# Substitutions in an antibody Fv against TreT

The target, TreT: MKNTVKEMANGNTKLERLLVLAIEEAVMTELTEYDALDKYNHLEQQLLNNETLTQAERKPSNIDYSTYEGATLAQDKAEHFTNVILNHMNKEQFEQMIMDIETLEFNAEQMLF

The starting design, with VH and VL each numbered sequentially: VH: QVQLQESGPGLVKPSQTLSLTCSFSGFPSLDSLTAFGWIRQPSGKGLEWLAYIRLSGFTVYNPSLKSRLTISKDTSKNQVSLKITSVTAADTAVYFCARDEFRVFAYWGQGTLVTVSS VL: DIQMTQSTSSLSASVGDRVTITCRASQRISNRLAWYQQKPGKAVKLLIYYADMLQSGVPSRFSGSGSGTDYTLTISSLQQEDFATYFCQQYYVIPATFGQGTKLEIK

All structures and binding effects here come from computed models of the complex, not from measurements.

## Trial 1

Would a variant with VH F102W and VL D52Y bind less well than the starting design? Yes, it is predicted to. VH Phe102 lies against target Ala22, Glu25, Asn107 and Met111, and VL Asp52 forms a salt bridge with target Arg17. The variant cannot be placed reliably, but tryptophan may be too bulky, and tyrosine lacks the charge for that bridge. The start remains the working design.

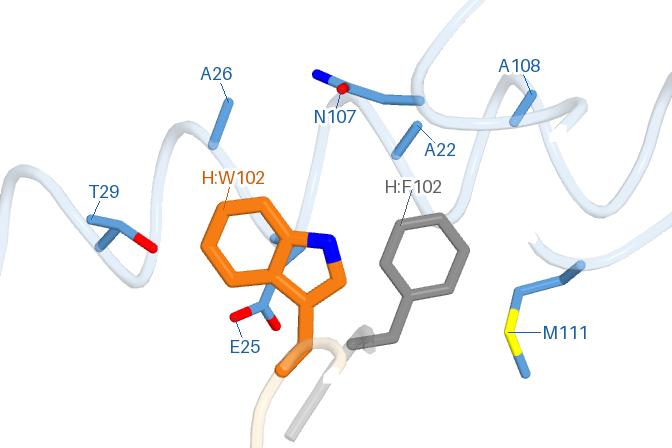
VH F102W overlaid on the earlier pose, with the old side chain gray, the new one orange and target residues, including Ala22, Glu25 and Met111, blue. Only one of the repeated predictions is pictured each time, with dashes for its possible hydrogen bonds; only those that persist from model to model count as bonds in the text.

## Trial 2

Is VH R99Q with VL Y92E a neutral change for binding? No, it is predicted to be very detrimental. VH Arg99 only grazes target Gln110, whereas VL Tyr92 rests on target Tyr68, Thr72 and Gln75. The new contacts are uncertain, though glutamate is probably a poor replacement for the ring's broad face.

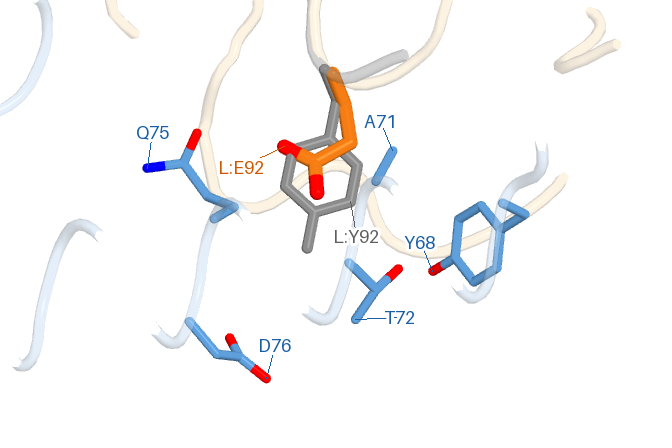
VL Y92E overlaid on the earlier pose, near target Tyr68, Thr72 and Gln75.

## Trial 3

How is binding affected by VH F102Q with VL R32H? Very negatively, in the prediction. No dependable pose emerges. Glutamine puts a polar group in place of a hydrophobic ring, and the mostly uncharged histidine is unlikely to keep the salt bridges from VL Arg32 to target Glu24 and Glu79.

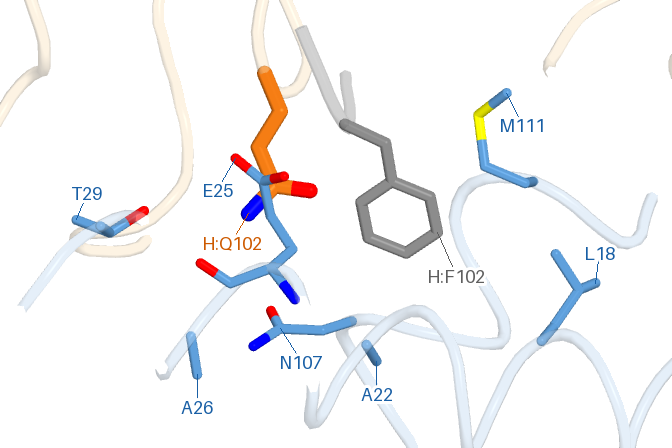
VH F102Q overlaid on the earlier pose, near target Ala22, Glu25 and Met111.

## Trial 4

Does VH R54M with VL Y92W help or hurt? It hurts predicted binding badly. Methionine cannot reproduce the salt bridge from VH Arg54 to target Glu33, and tryptophan may fit poorly beside target Tyr68. With the variant's placement unresolved, both explanations are inferences.

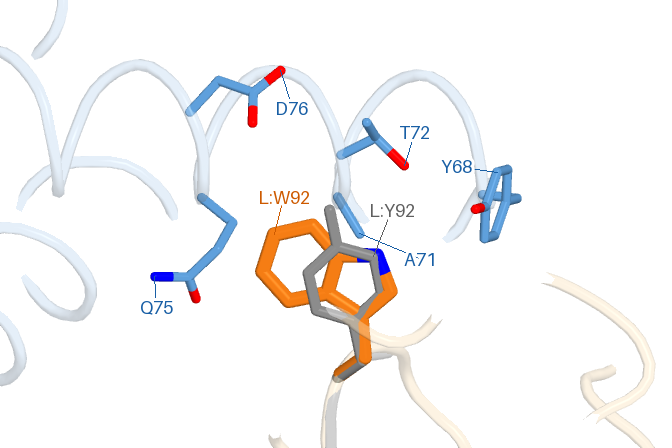
VL Y92W overlaid on the earlier pose, near target Tyr68, Thr72 and Gln75.

## Trial 5

Would a variant with VH R103T and VL Y92R bind less well than the working design? Yes, far less well, as modelled. The pair removes the charge that links VH Arg103 to target Glu25, along with the ring at VL 92. Either loss could matter, but the structure is too uncertain to show what replaces them.

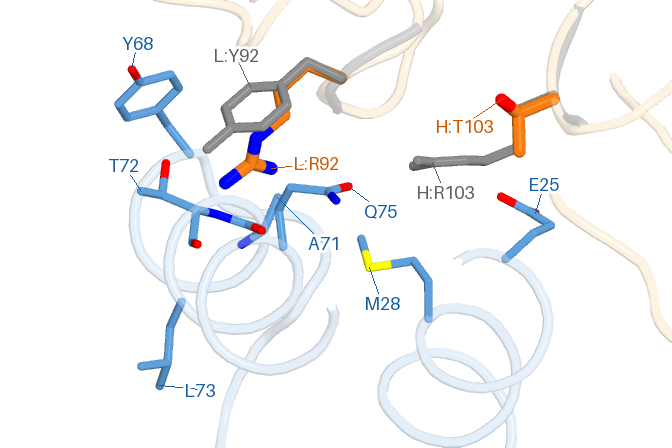
VL Y92R and VH R103T overlaid on the earlier pose, near target Glu25, Tyr68 and Gln75.

## Trial 6

Is VH D31L with VL Y92F neutral for binding? No, it is predicted to be beneficial, and this variant becomes the working design. VL Phe92 keeps the tyrosine's contacts and adds target Ala71, suggesting that the hydroxyl is dispensable. VH 31 stays marginal, brushing target Glu102 and Glu105 instead of Thr103, Phe106 and Asn107.

The pose also shifts. VL Arg32 trades target Glu79 for Glu25, VH Phe102 leaves target Met111, and VH Arg103 stops packing against target Glu25. Neither substitution can take sole credit.

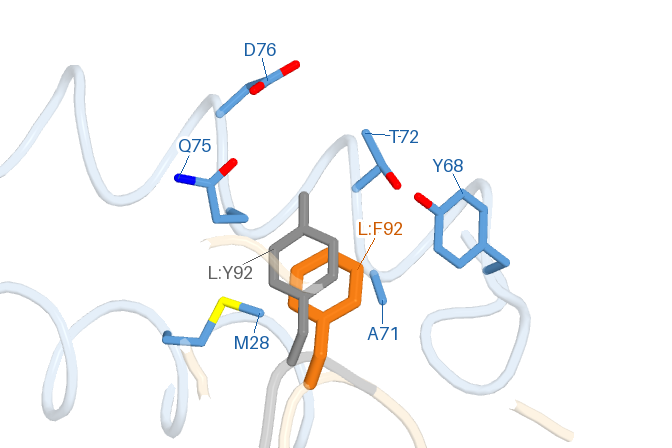
VL Y92F beside target Tyr68, Ala71, Thr72 and Gln75.

## Trial 7

How is binding affected by VH S32G with VH R54K? Negatively, according to the model. The pose shifts, and VH Lys54 keeps the salt bridge to target Glu33 without arginine's packing, so charge alone may be insufficient. VH 32 makes only glancing contact either way, though glycine could loosen the loop.

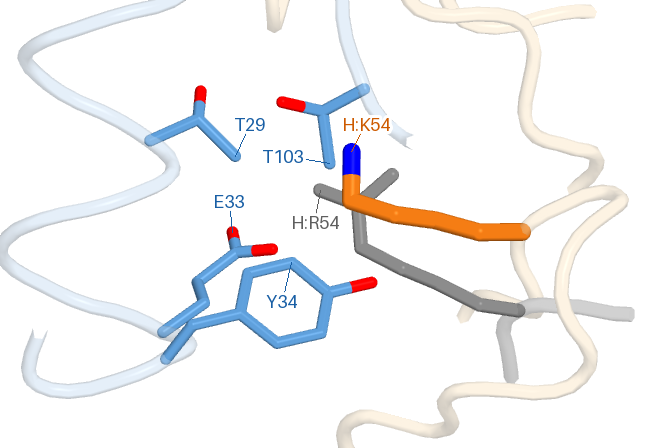
VH R54K beside target Thr29, Glu33 and Tyr34.

## Trial 8

Does VH F102L with VL R32K help or hurt? It helps predicted binding, and both substitutions are carried forward. VH Leu102 covers target Ala22 and Glu25 as phenylalanine does, so a ring seems unnecessary. VL Lys32 keeps the bridge to target Glu25, loses Glu24 and hydrogen-bonds to Gln75. Elsewhere, VL Tyr49 gains contact with target Leu18, and the VL Leu54 backbone bonds to target Lys14.

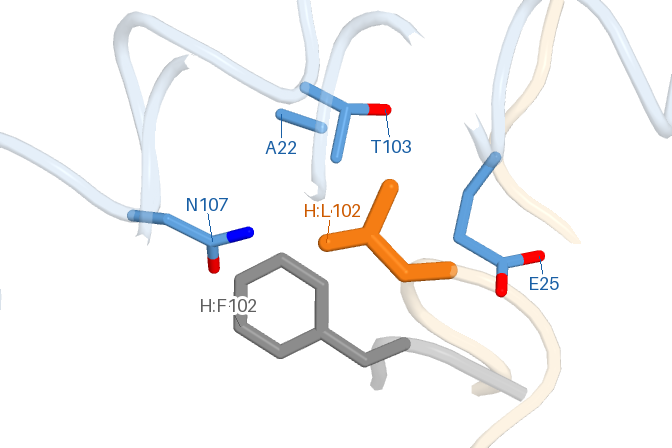
VH F102L beside target Ala22, Glu25 and Asn107.

## Trial 9

Would a variant with VH L31S and VL V93I bind less well than the working design? Yes, weaker binding is predicted. VL Ile93 reaches target Thr67 and Tyr68 as well as valine's partner, Ala71, while VH 31 only skims the target before and after. These contacts do not explain the decline.

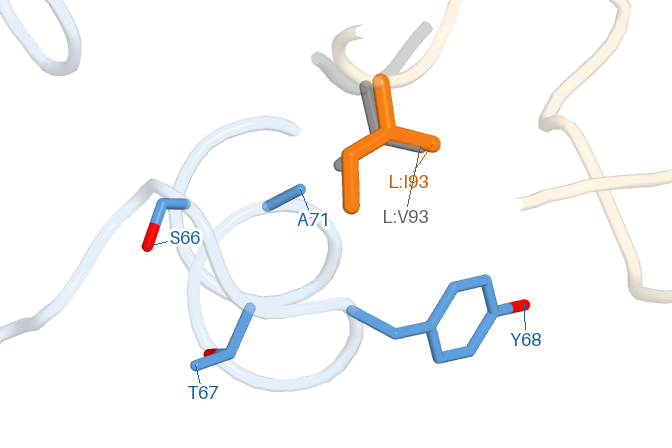
VL V93I beside target Thr67, Tyr68 and Ala71.

## Trial 10

Is VL S56L with VL F92W a neutral change? No, it is computed to be strongly detrimental. VL Leu56 gains contact with target Phe113. VL Trp92 adds hydrogen bonds to target Thr72 and, through its own backbone, Gln75, but loses Ala71. Both variants with tryptophan here fare badly, suggesting that it is too large, although neither isolates it.

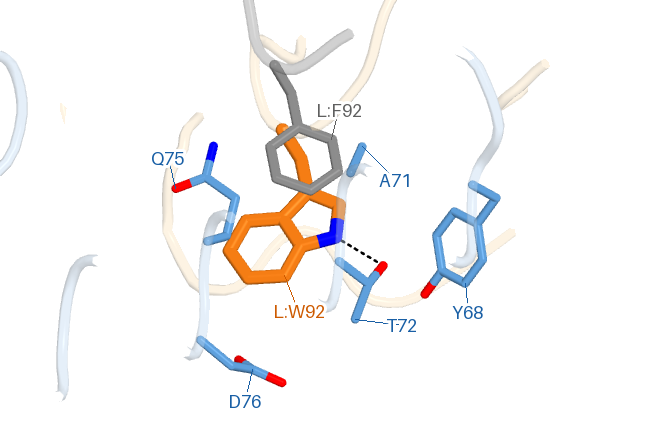
VL F92W beside target Tyr68, Ala71, Thr72 and Gln75.

## Trial 11

How is binding affected by VL Y49G with VL Y50M? Negatively, in the prediction. VL Met50 still meets target Leu21, but glycine at framework position VL 49 gives up target Leu18. Removing two rings probably leaves this hydrophobic patch less well covered, a loss apparently not offset by VH Leu31 reaching target Phe106.

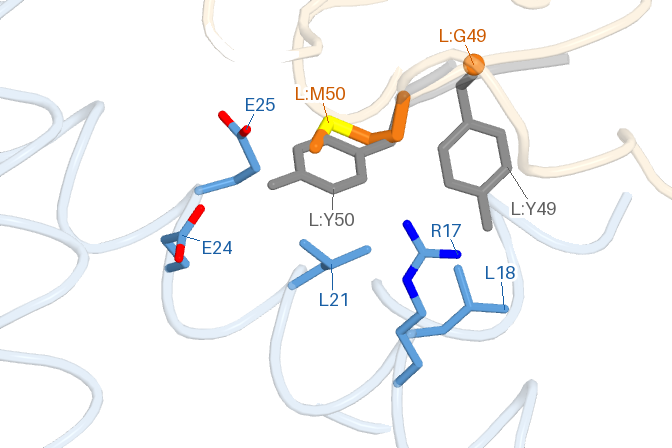
VL Y49G and Y50M beside target Leu18 and Leu21.

## Trial 12

Does VH F58K with VL M53L help or hurt? Neither, as modelled, so the working design stands. VH Lys58 stays against target Glu33, bonds to its backbone and adds Tyr34, while VH Arg54 gains target Thr29. VL Leu53 keeps target Arg17 but loses Lys14, Leu18 and Leu21. The gains and losses may cancel.

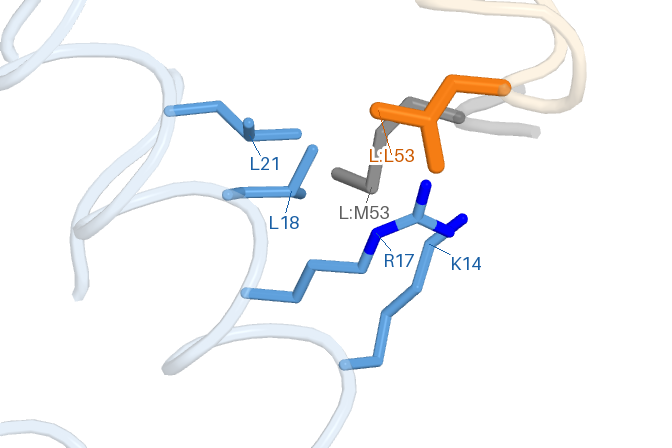
VL M53L beside target Lys14, Arg17, Leu18 and Leu21.

## Trial 13

Would a variant with VL R28Q and VL A96Y bind less well than the working design? No, it is predicted to bind better, and both substitutions are kept. VL 28 bonds to target Tyr68 through its own backbone either way, and VL 96 has no consistent contact in either form. The benefit may be indirect, since VH Leu31, VH Arg54 and VL Val93 gain packing against target Phe106, Thr29 and Tyr68, respectively.

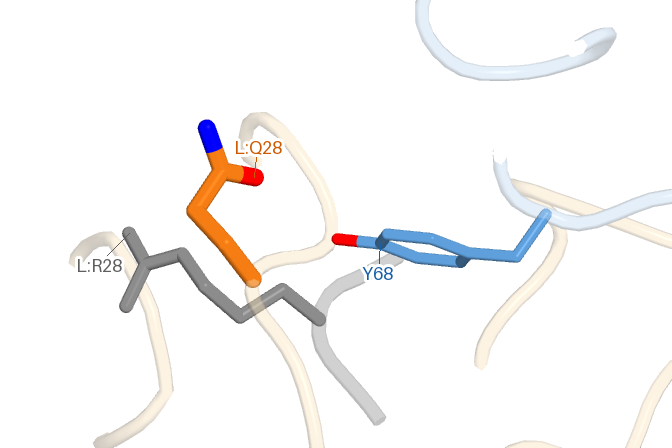
VL R28Q beside target Tyr68.

## Trial 14

Is VL S30G with VL I94D neutral for binding? Yes, it is predicted to be neutral, and the pair is not kept. VL 30 loses a faint touch on target Gln75, and VL Asp94 merely grazes target Ser66, where isoleucine packs. Both contacts appear peripheral.

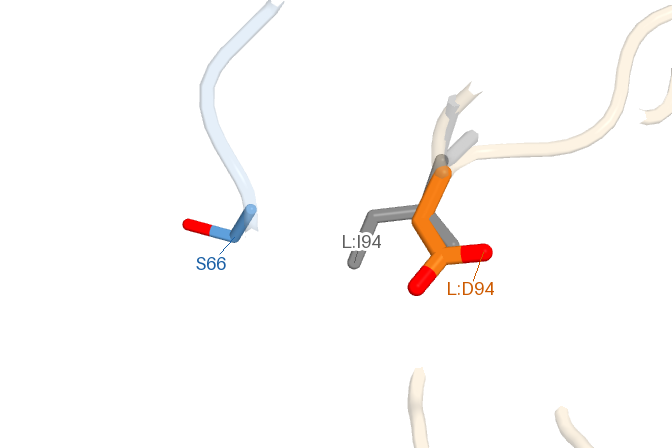
VL I94D beside target Ser66.

## Trial 15

How is binding affected by VH L102N with VL Q55Y? Negatively, as computed. VH Asn102 meets target Asn107 but abandons Ala22, Glu25 and Met111, consistent with a site that prefers nonpolar side chains. VL Tyr55 loses glutamine's faint contacts. VH Pro28 also leaves target Phe106, and VH Leu33 trades target Ala26 and Asn107 for Tyr34.

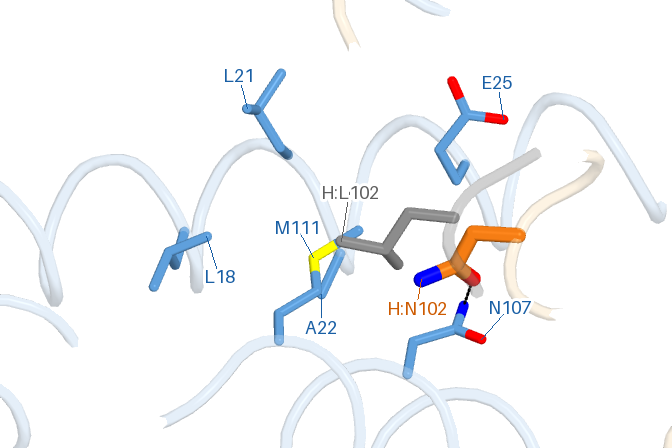
VH L102N beside target Ala22, Glu25, Asn107 and Met111.

## Trial 16

Does VH R99F with VH R103Y help or hurt? It hurts predicted binding. VH Phe99 loses arginine's hydrogen bond to target Gln110. VH Tyr103 bonds to target Thr29 and the Glu25 backbone, but forfeits the Glu25 salt bridge and a bond to Thr32. Neutral hydrogen bonds may not replace a positive charge on this acidic helix.

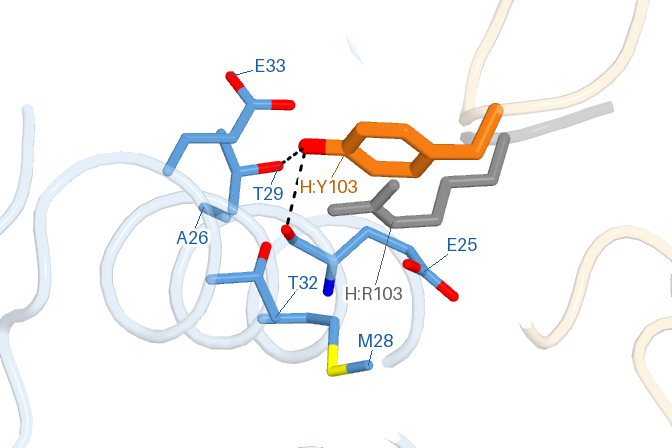
VH R103Y beside target Glu25, Thr29 and Thr32.

## Trial 17

Would a variant with VH Y107V and VL L54Y bind less well than the working design? No, it is expected to bind about as well, and the working design stays. VH Val107 loses hydrogen bonds to the backbone of target Gln110 and Phe113, and VH Arg99 loses its bond to Gln110, so these may contribute little. VL 54 holds target Lys14 through its own backbone with either side chain.

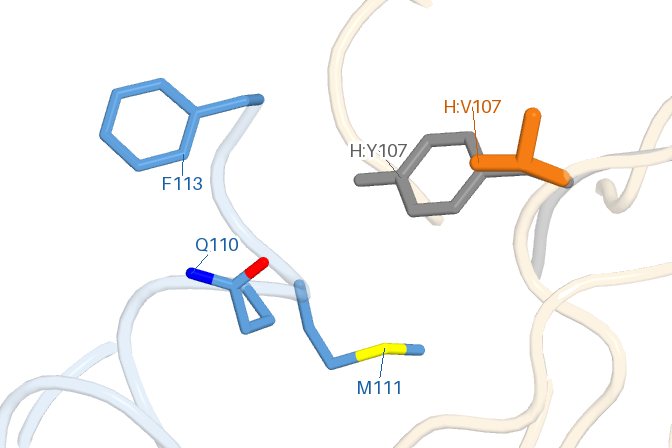
VH Y107V beside target Gln110, Met111 and Phe113.

## What TreT wants from a binder

The best design overall: VH: QVQLQESGPGLVKPSQTLSLTCSFSGFPSLLSLTAFGWIRQPSGKGLEWLAYIRLSGFTVYNPSLKSRLTISKDTSKNQVSLKITSVTAADTAVYFCARDELRVFAYWGQGTLVTVSS VL: DIQMTQSTSSLSASVGDRVTITCRASQQISNKLAWYQQKPGKAVKLLIYYADMLQSGVPSRFSGSGSGTDYTLTISSLQQEDFATYFCQQYFVIPYTFGQGTKLEIK

It carries VH D31L and F102L with VL R28Q, R32K, Y92F and A96Y. It is predicted to bind far better than the start, with a confidently modelled interface.

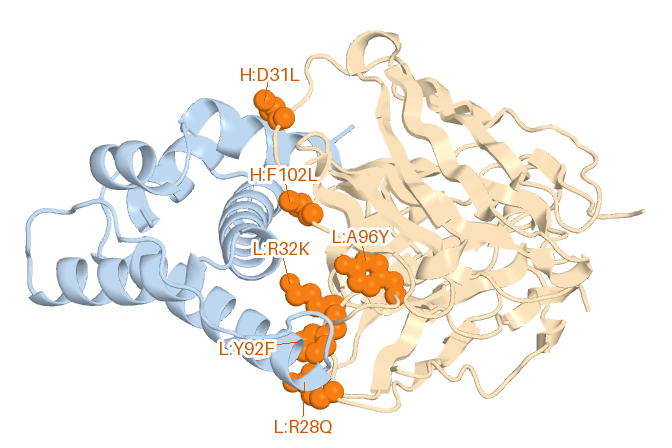
The final complex, with the target pale blue, the binder pale orange and side chains that differ from the start as orange spheres.

Because the substitutions come in pairs, preferences at single positions are inferred. The predictions favor moderately sized hydrophobic side chains at two sites: phenylalanine at VL 92, against target Tyr68, Ala71, Thr72 and Gln75, and leucine at VH 102, against target Ala22, Glu25 and Met111. They also favor keeping VL Tyr49 and Tyr50 over target Leu18 and Leu21.

Around this packing, they favor complementary charges: VH Arg54 for target Glu33, VH Arg103 for target Glu25, VL Lys32 for target Glu24 or Glu25, and VL Asp52 for target Arg17. VL 30, 54 and 94 and VH 107 appear tolerant of change.

The predictions disfavor tryptophan at either hydrophobic site, charged residues at VL 92, polar amides at VH 102 and removal of those complementary charges. Extra contacts alone do not ensure better predicted binding.